A patch that mixes charged and greasy side chains sets a binder an awkward chemical problem: it has to cover the hydrocarbon without stranding the charges away from water. The site here, on a STAS/SEC14 domain-containing protein from Lysobacter, was such a patch, a largely helical surface with neighbouring strands. The binder was a nanobody of 118 residues.

Target: MEVTMQTDVRIAGDTLILRIEGHATLADARAAAFDAVMLCRDRGLRRLLLDFLDAAVEPPPFYVQRIDIVQEWAEAAPDGFSLALAAPEALLRPDRAGLYVASRLGLDAHAFTDRVEADRWLRQVRPEETPHERRPAP

Starting nanobody: QVQLVESGGGLVQAGGSLRLSCVVSGSTISEANFGWYRQAPGKQRELVAAIFSIGATFYVDSVKGRFTISKDNAKKTVYLQMNSLKPEDTADYFCNLIGNRGSVDSVWGQGTQVTVSS

All structures and binding outcomes below came from computation, and none was measured at the bench. Residues are numbered sequentially along each chain, with no antibody numbering scheme. A script chose the substitutions, and each mutant was built on and compared with the current lead, initially the starting nanobody.

## Ile54Thr

The nanobody's Ile54, in CDR2, rested against the target's Asp28 and Ala32. Ile54Thr sharply reduced predicted binding, and the mutant could not be placed reliably on the target. Threonine keeps the branched shape but is smaller and carries a hydroxyl, which probably suited this spot less well than plain hydrocarbon.

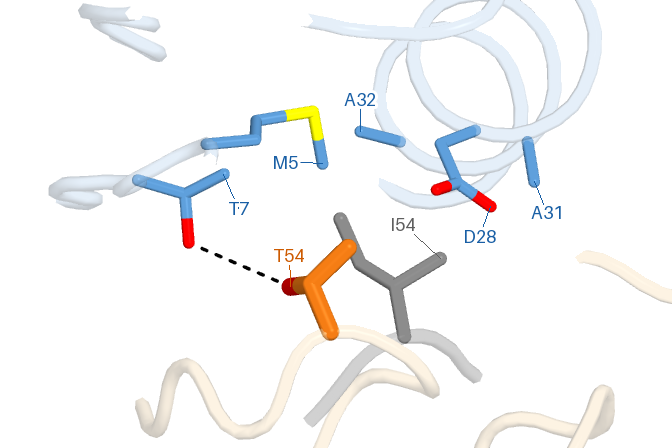
Ile54Thr near target Asp28 and Ala32, with the old side chain gray, the new one orange and target residues blue. Here and below, any dashes link polar atoms that lie close in one sampled model; the text follows the consensus of the predictions, so the two can differ.

## Asn33Gly

Asn33, in CDR1, lay against the target's Asp35 and hydrogen-bonded to both its side chain and its backbone. Predicted binding was reduced with Asn33Gly. Glycine made no lasting contact, and although the nanobody gained contacts elsewhere, its Tyr37 and Ile98 let go of target Asp42. Removing the side chain may have left a gap that unsettled its neighbours.

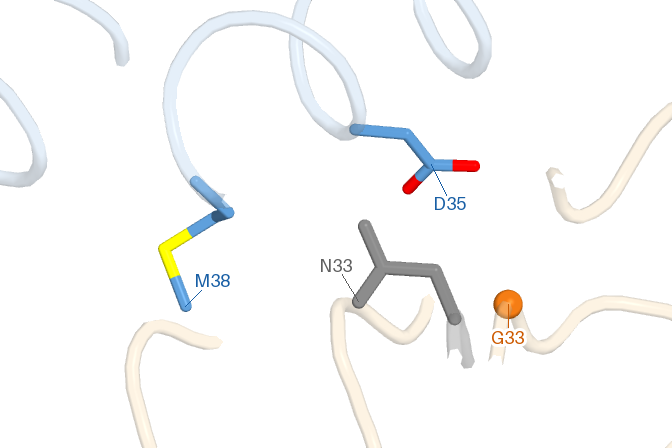
Asn33Gly beside target Asp35 and Met38.

## Ile98Val

Ile98Val trimmed one carbon from a CDR3 residue that touched the target's Met38 and Asp42. The result was a large reduction in predicted binding. Valine kept both contacts and added a backbone hydrogen bond to target Arg41, but hydrogen bonds from nanobody Asn33 to Asp35 and from Tyr37 to Asp42 disappeared. The nanobody may have shifted, though the contacts hardly explain so large a drop.

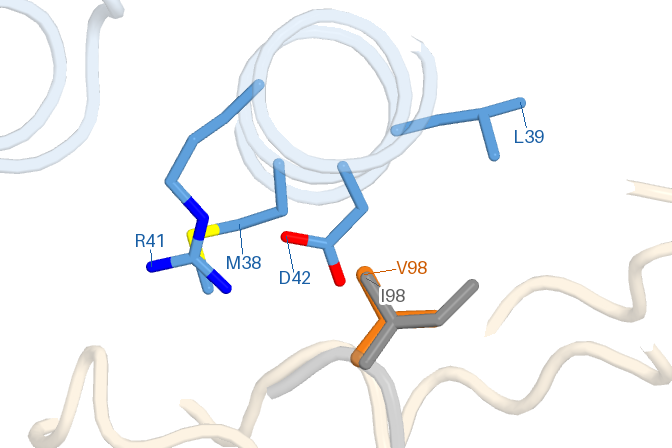
Ile98Val among target Met38, Leu39, Arg41 and Asp42.

## Arg101Ala

Arg101, also in CDR3, formed a salt bridge with the target's Glu72 and lay along Phe34 and the like-charged Arg30. With Arg101Ala, predicted binding was greatly reduced. Alanine held no consistent contact, and nanobody Asn33 lost a hydrogen bond to target Asp35. A methyl group was presumably too short to reach this part of the surface.

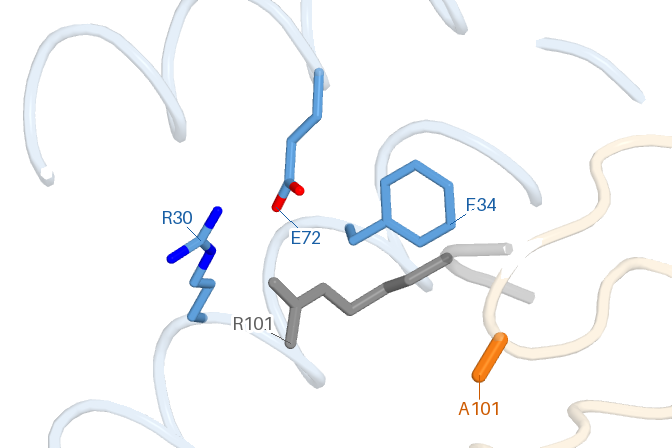
Arg101Ala with target Arg30, Phe34 and Glu72.

## Ser53Lys + Ile54Trp

In CDR2, Ser53 hydrogen-bonded to the target's Asp35 through both backbone and side chain, while Ile54 met Asp28 and Ala32. Enlarging both reduced predicted binding severely and left the docking uncertain. Lysine might seem a natural partner for these aspartates, but two bulky residues may have crowded the helix. Neither could be blamed individually.

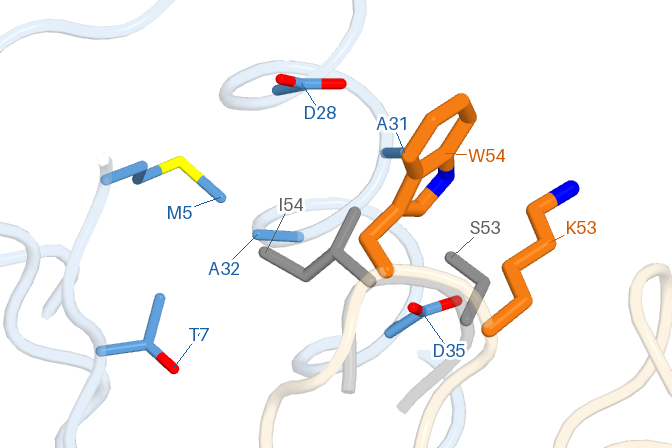
Ser53Lys + Ile54Trp near target Asp28, Ala32 and Asp35.

## Phe52Leu

The ring of Phe52, in CDR2, sat between the target's strand residue Val9 and helix residues Asp35, Ala36 and Leu39. Phe52Leu brought a steep reduction in predicted binding, with no trustworthy model of the complex. Leucine is also hydrophobic, so the ring's size and flat shape were probably what mattered.

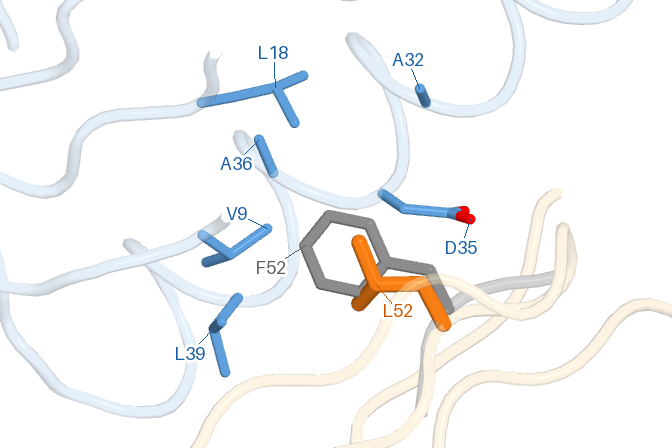
Phe52Leu surrounded by target Val9, Asp35, Ala36 and Leu39.

## Thr57Phe + Arg101Lys

Thr57, in CDR2, only grazed the target's Val9, whereas Arg101 engaged Arg30, Phe34 and Glu72. Predicted binding was strongly reduced for this pair, and no dependable pose emerged. Keeping a positive charge at 101 did not protect the mutant, but the new ring at 57 could equally have been the trouble.

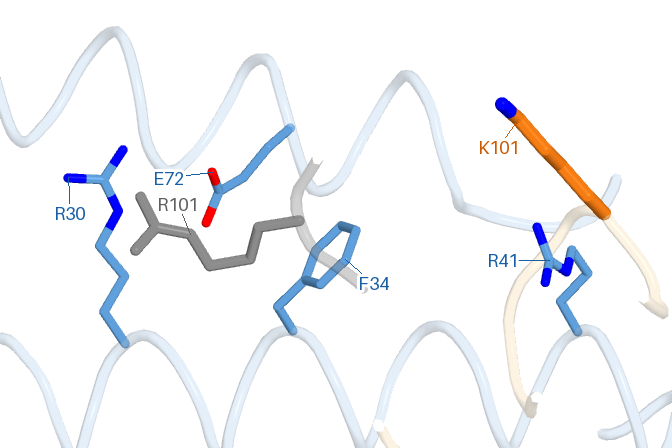
Arg101Lys, overlaid on the earlier design's pose, near target Arg30, Phe34 and Glu72.

## Phe52Leu + Gly99Tyr

This mutant replaced Phe52, nestled against target Val9, Asp35, Ala36 and Leu39, together with CDR3's Gly99, which brushed Met38. Predicted binding was again much reduced, and the nanobody's position was unresolved. Phe52Leu had done as much alone, so the only lesson about Tyr99 was that it offered no rescue.

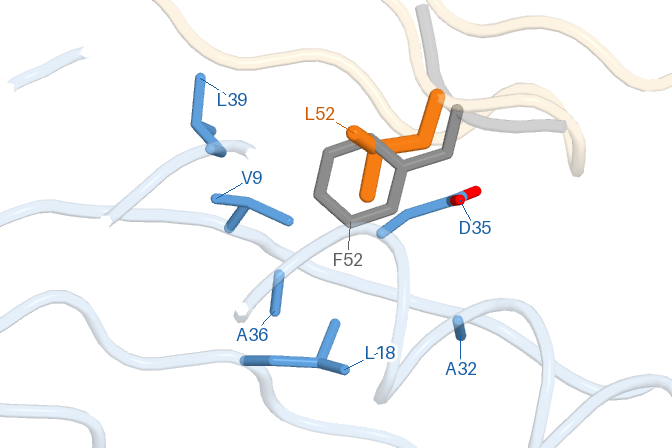
Phe52Leu with target Val9, Ala36 and Leu39.

## Phe58Tyr

Phe58, in CDR2, covered the target's strand at Val9, Arg10 and Ile11. Phe58Tyr improved predicted binding and became the current lead. Tyrosine kept those contacts and nanobody Ala56 reached target Thr7, while the Ala50 contact with Leu39 and one Asn33 hydrogen bond to Asp35 lapsed. The hydroxyl showed no hydrogen bond to the target, so the cause of the gain was unclear.

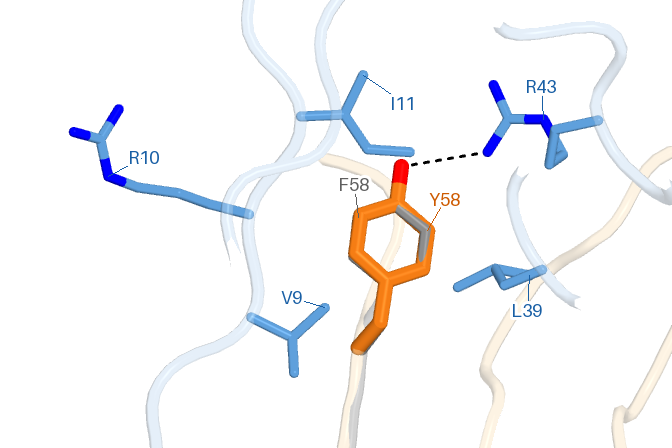
Phe58Tyr against target Val9, Arg10 and Ile11.

## Asn33Lys

In the current lead, Asn33 still touched the target's Asp35 and hydrogen-bonded to its backbone. Asn33Lys reduced predicted binding drastically, leaving no credible arrangement of the two proteins. Despite the acid nearby, a long charged side chain may have been hard to bury beside target Met38.

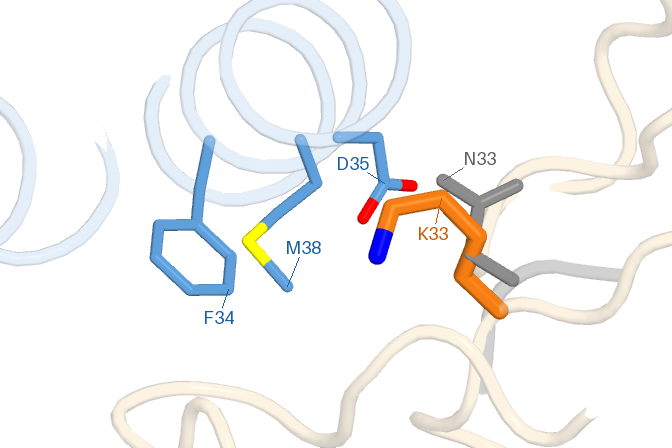
Asn33Lys near target Phe34, Asp35 and Met38.

## Phe52Arg

Phe52Arg put a charge in place of the ring that contacted target Val9, Asp35, Ala36 and Leu39. A large reduction in predicted binding followed, and the pose was too uncertain to read. Any attraction to Asp35 apparently could not make up for losing an aromatic ring in mostly nonpolar surroundings.

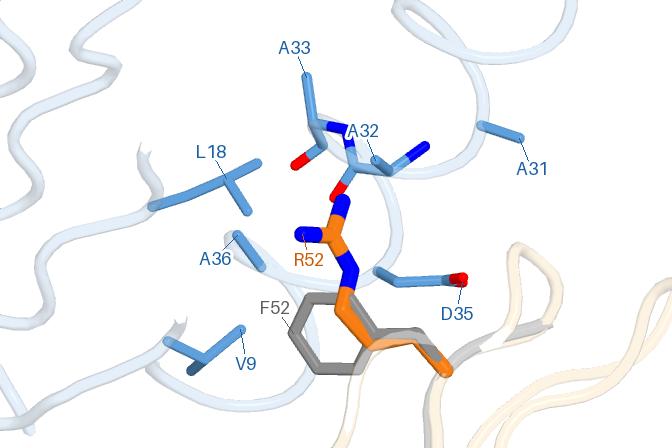
Phe52Arg, overlaid on the earlier design's pose, among target Val9, Ala32, Asp35 and Ala36.

## Ile54Val + Asn100Ser

Ile54 leaned on the target's Asp28 and Ala32, and CDR3's Asn100 skimmed Phe34 and Met38. Together the substitutions improved predicted binding, and this mutant took over as the current lead, keeping Tyr58. Val54 retained both contacts and added target Met5, while Ser100 stayed marginal. Neither was tested alone, but since valine and threonine are nearly the same size, polarity looked the likelier explanation for the Ile54Thr result.

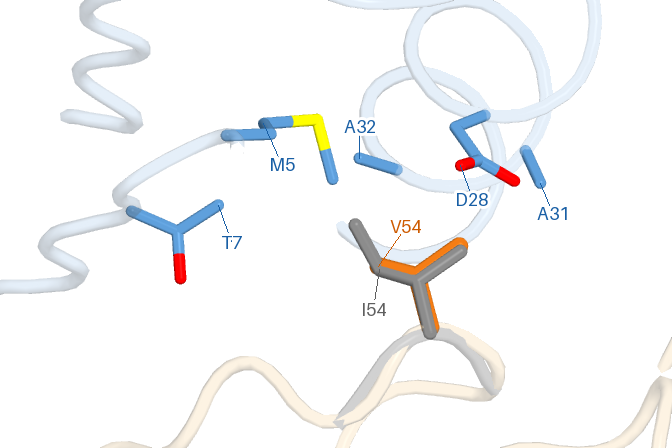
Ile54Val near target Met5, Asp28 and Ala32.

## Asn33Leu

Asn33Leu gave up the amide that hydrogen-bonded to the backbone of target Asp35. Predicted binding improved, and Leu33 joined the current lead. Leucine lay against target Asp35, Met38 and Leu39, and nanobody Phe52 picked up Ala32, although Ile98 lost Met38. Read alongside glycine and lysine, this suggested a position best filled by an uncharged, medium-sized side chain, with hydrophobic contact worth more than the hydrogen bond.

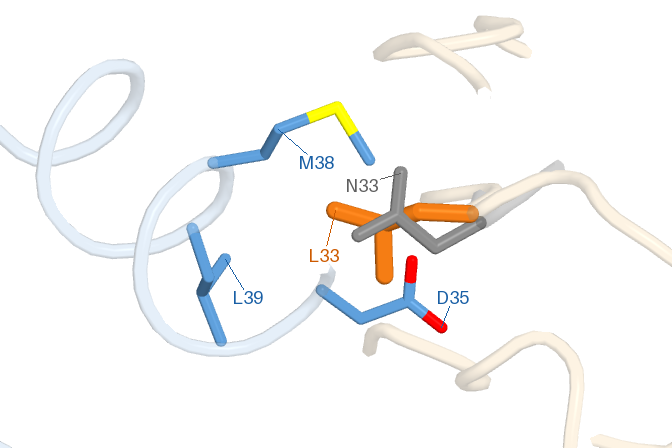
Asn33Leu against target Asp35, Met38 and Leu39.

## Arg101Gln

Arg101 still paired with the target's Glu72 and touched Arg30 and Phe34. Swapping it for glutamine left predicted binding essentially unchanged, so the current lead stood. Gln101 kept only the Phe34 contact. The salt bridge was apparently dispensable here, perhaps because repulsion from Arg30 offset it, and reaching Phe34 may be what separated glutamine from alanine.

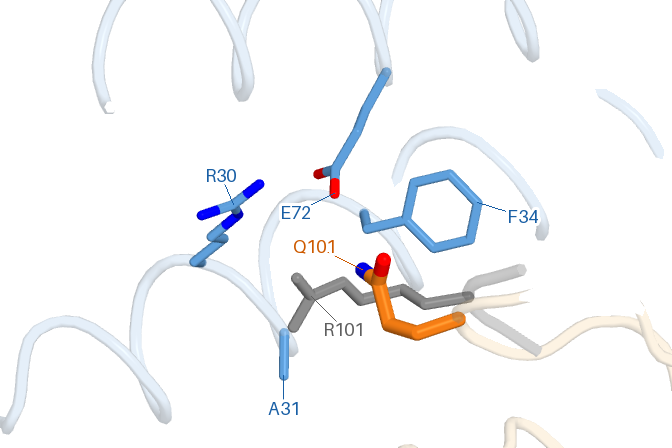
Arg101Gln with target Arg30, Phe34 and Glu72.

## Ile98Lys + Arg101Tyr

Ile98 now contacted just the target's Asp42, while Arg101 spanned Arg30, Phe34 and Glu72. This combination reduced predicted binding. Lys98 formed a salt bridge with Asp42 and touched Met38, and Tyr101 met Arg30 and Ala31 but missed Phe34 and Glu72. The cost of taking lysine out of water, or the lost Phe34 contact, might have outweighed the new ion pair.

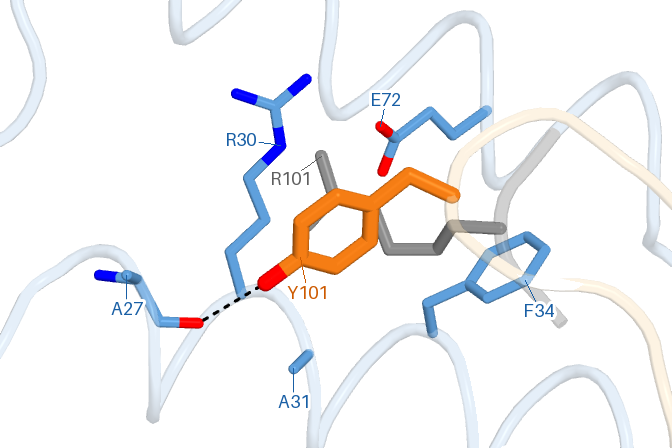
Arg101Tyr near target Arg30, Ala31, Phe34 and Glu72.

## Ala32Ser + Asp105Asn

Neither the nanobody's Ala32, in CDR1, nor its Asp105, in CDR3, held any regular contact with the target. Predicted binding was about the same after both were replaced, and the pair was not kept. The new residues also stayed clear of the target, as might be expected of mild changes outside the interface.

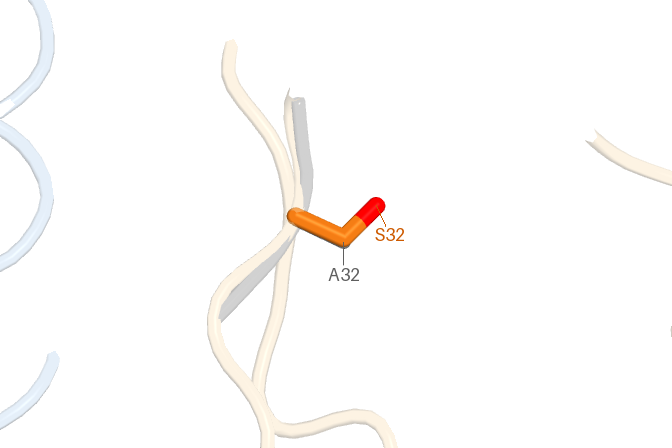
Ala32Ser in the nanobody, with no target residue close enough to draw.

## Ser100Ile + Arg101Tyr

Ser100 lay at the fringe of target Phe34 and Met38, next to Arg101 and its contacts with Arg30, Phe34 and Glu72. The double substitution left predicted binding effectively unchanged, and the current lead was retained. Ile100 remained peripheral, while Tyr101 hydrogen-bonded to Arg30 and Glu72 and rested against them, Ala31 and Phe34. Tyrosine could therefore be tolerated, which cast suspicion on Lys98 in the earlier pair without isolating it.

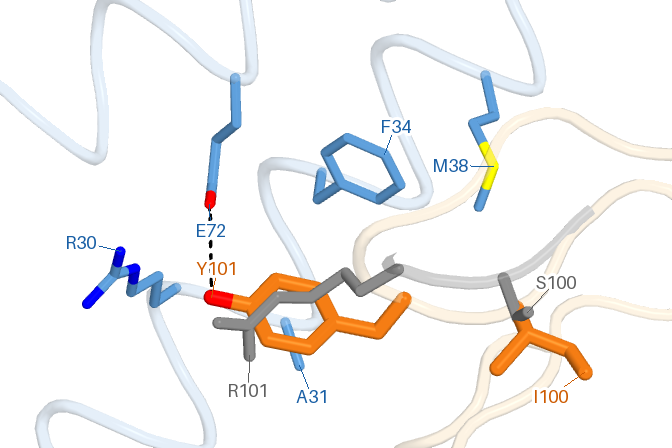
Ser100Ile + Arg101Tyr near target Arg30, Phe34, Met38 and Glu72.

## Val54Asn + Gly99Val

Val54 touched the target's Met5, Asp28 and Ala32, and Gly99 made glancing contact with Met38. Predicted binding was heavily reduced. Asn54 traded those contacts for a hydrogen bond to target Thr7, Val99 pressed on Met38, and nanobody Arg101 lost contact with Arg30. A polar residue at 54 recalled the threonine result, though added bulk at 99 could also have contributed.

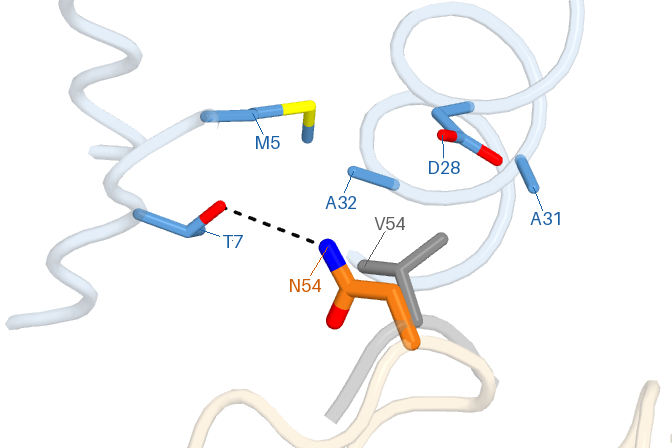
Val54Asn near target Met5, Thr7, Asp28 and Ala32.

## What this target wants

The best design carried Asn33Leu + Ile54Val + Phe58Tyr + Asn100Ser. Its predicted binding was greatly improved over the start, and its interface was modelled with confidence.

Final nanobody: QVQLVESGGGLVQAGGSLRLSCVVSGSTISEALFGWYRQAPGKQRELVAAIFSVGATYYVDSVKGRFTISKDNAKKTVYLQMNSLKPEDTADYFCNLIGSRGSVDSVWGQGTQVTVSS

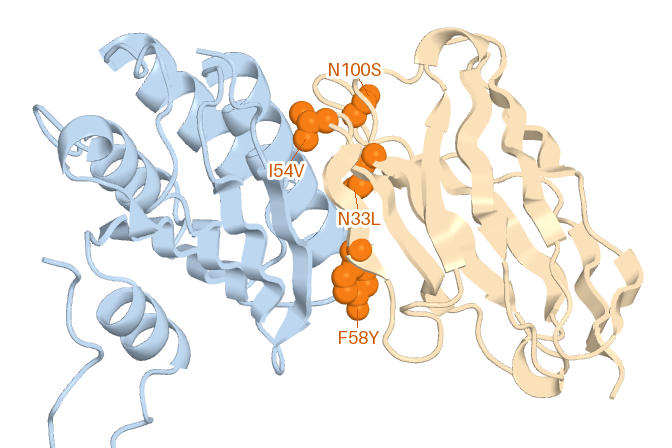
The final complex, with the target pale blue, the nanobody pale orange and side chains that differ from the start as orange spheres.

The predictions favored a largely hydrophobic centre on the nanobody: phenylalanine at 52 between target Val9 and the helix, leucine at 33 over Met38 and Leu39, a branched nonpolar residue at 54 by Ala32, and tyrosine at 58 along the strand. Isoleucine was best retained at 98. The nanobody's Ser53 and Tyr37 supplied hydrogen bonds to target Asp35 and Asp42, though neither was varied alone. Position 101 accepted arginine, glutamine or, alongside Ile100, tyrosine, each long enough to reach target Phe34.

The predictions argued against shrinking 52 or 98, stripping 33 or 101 down to glycine or alanine, and making 54 polar. They also gave no support to chasing the target's aspartates with positive charges, since every mutant that placed one at 33, 52, 53 or 98 had reduced predicted binding.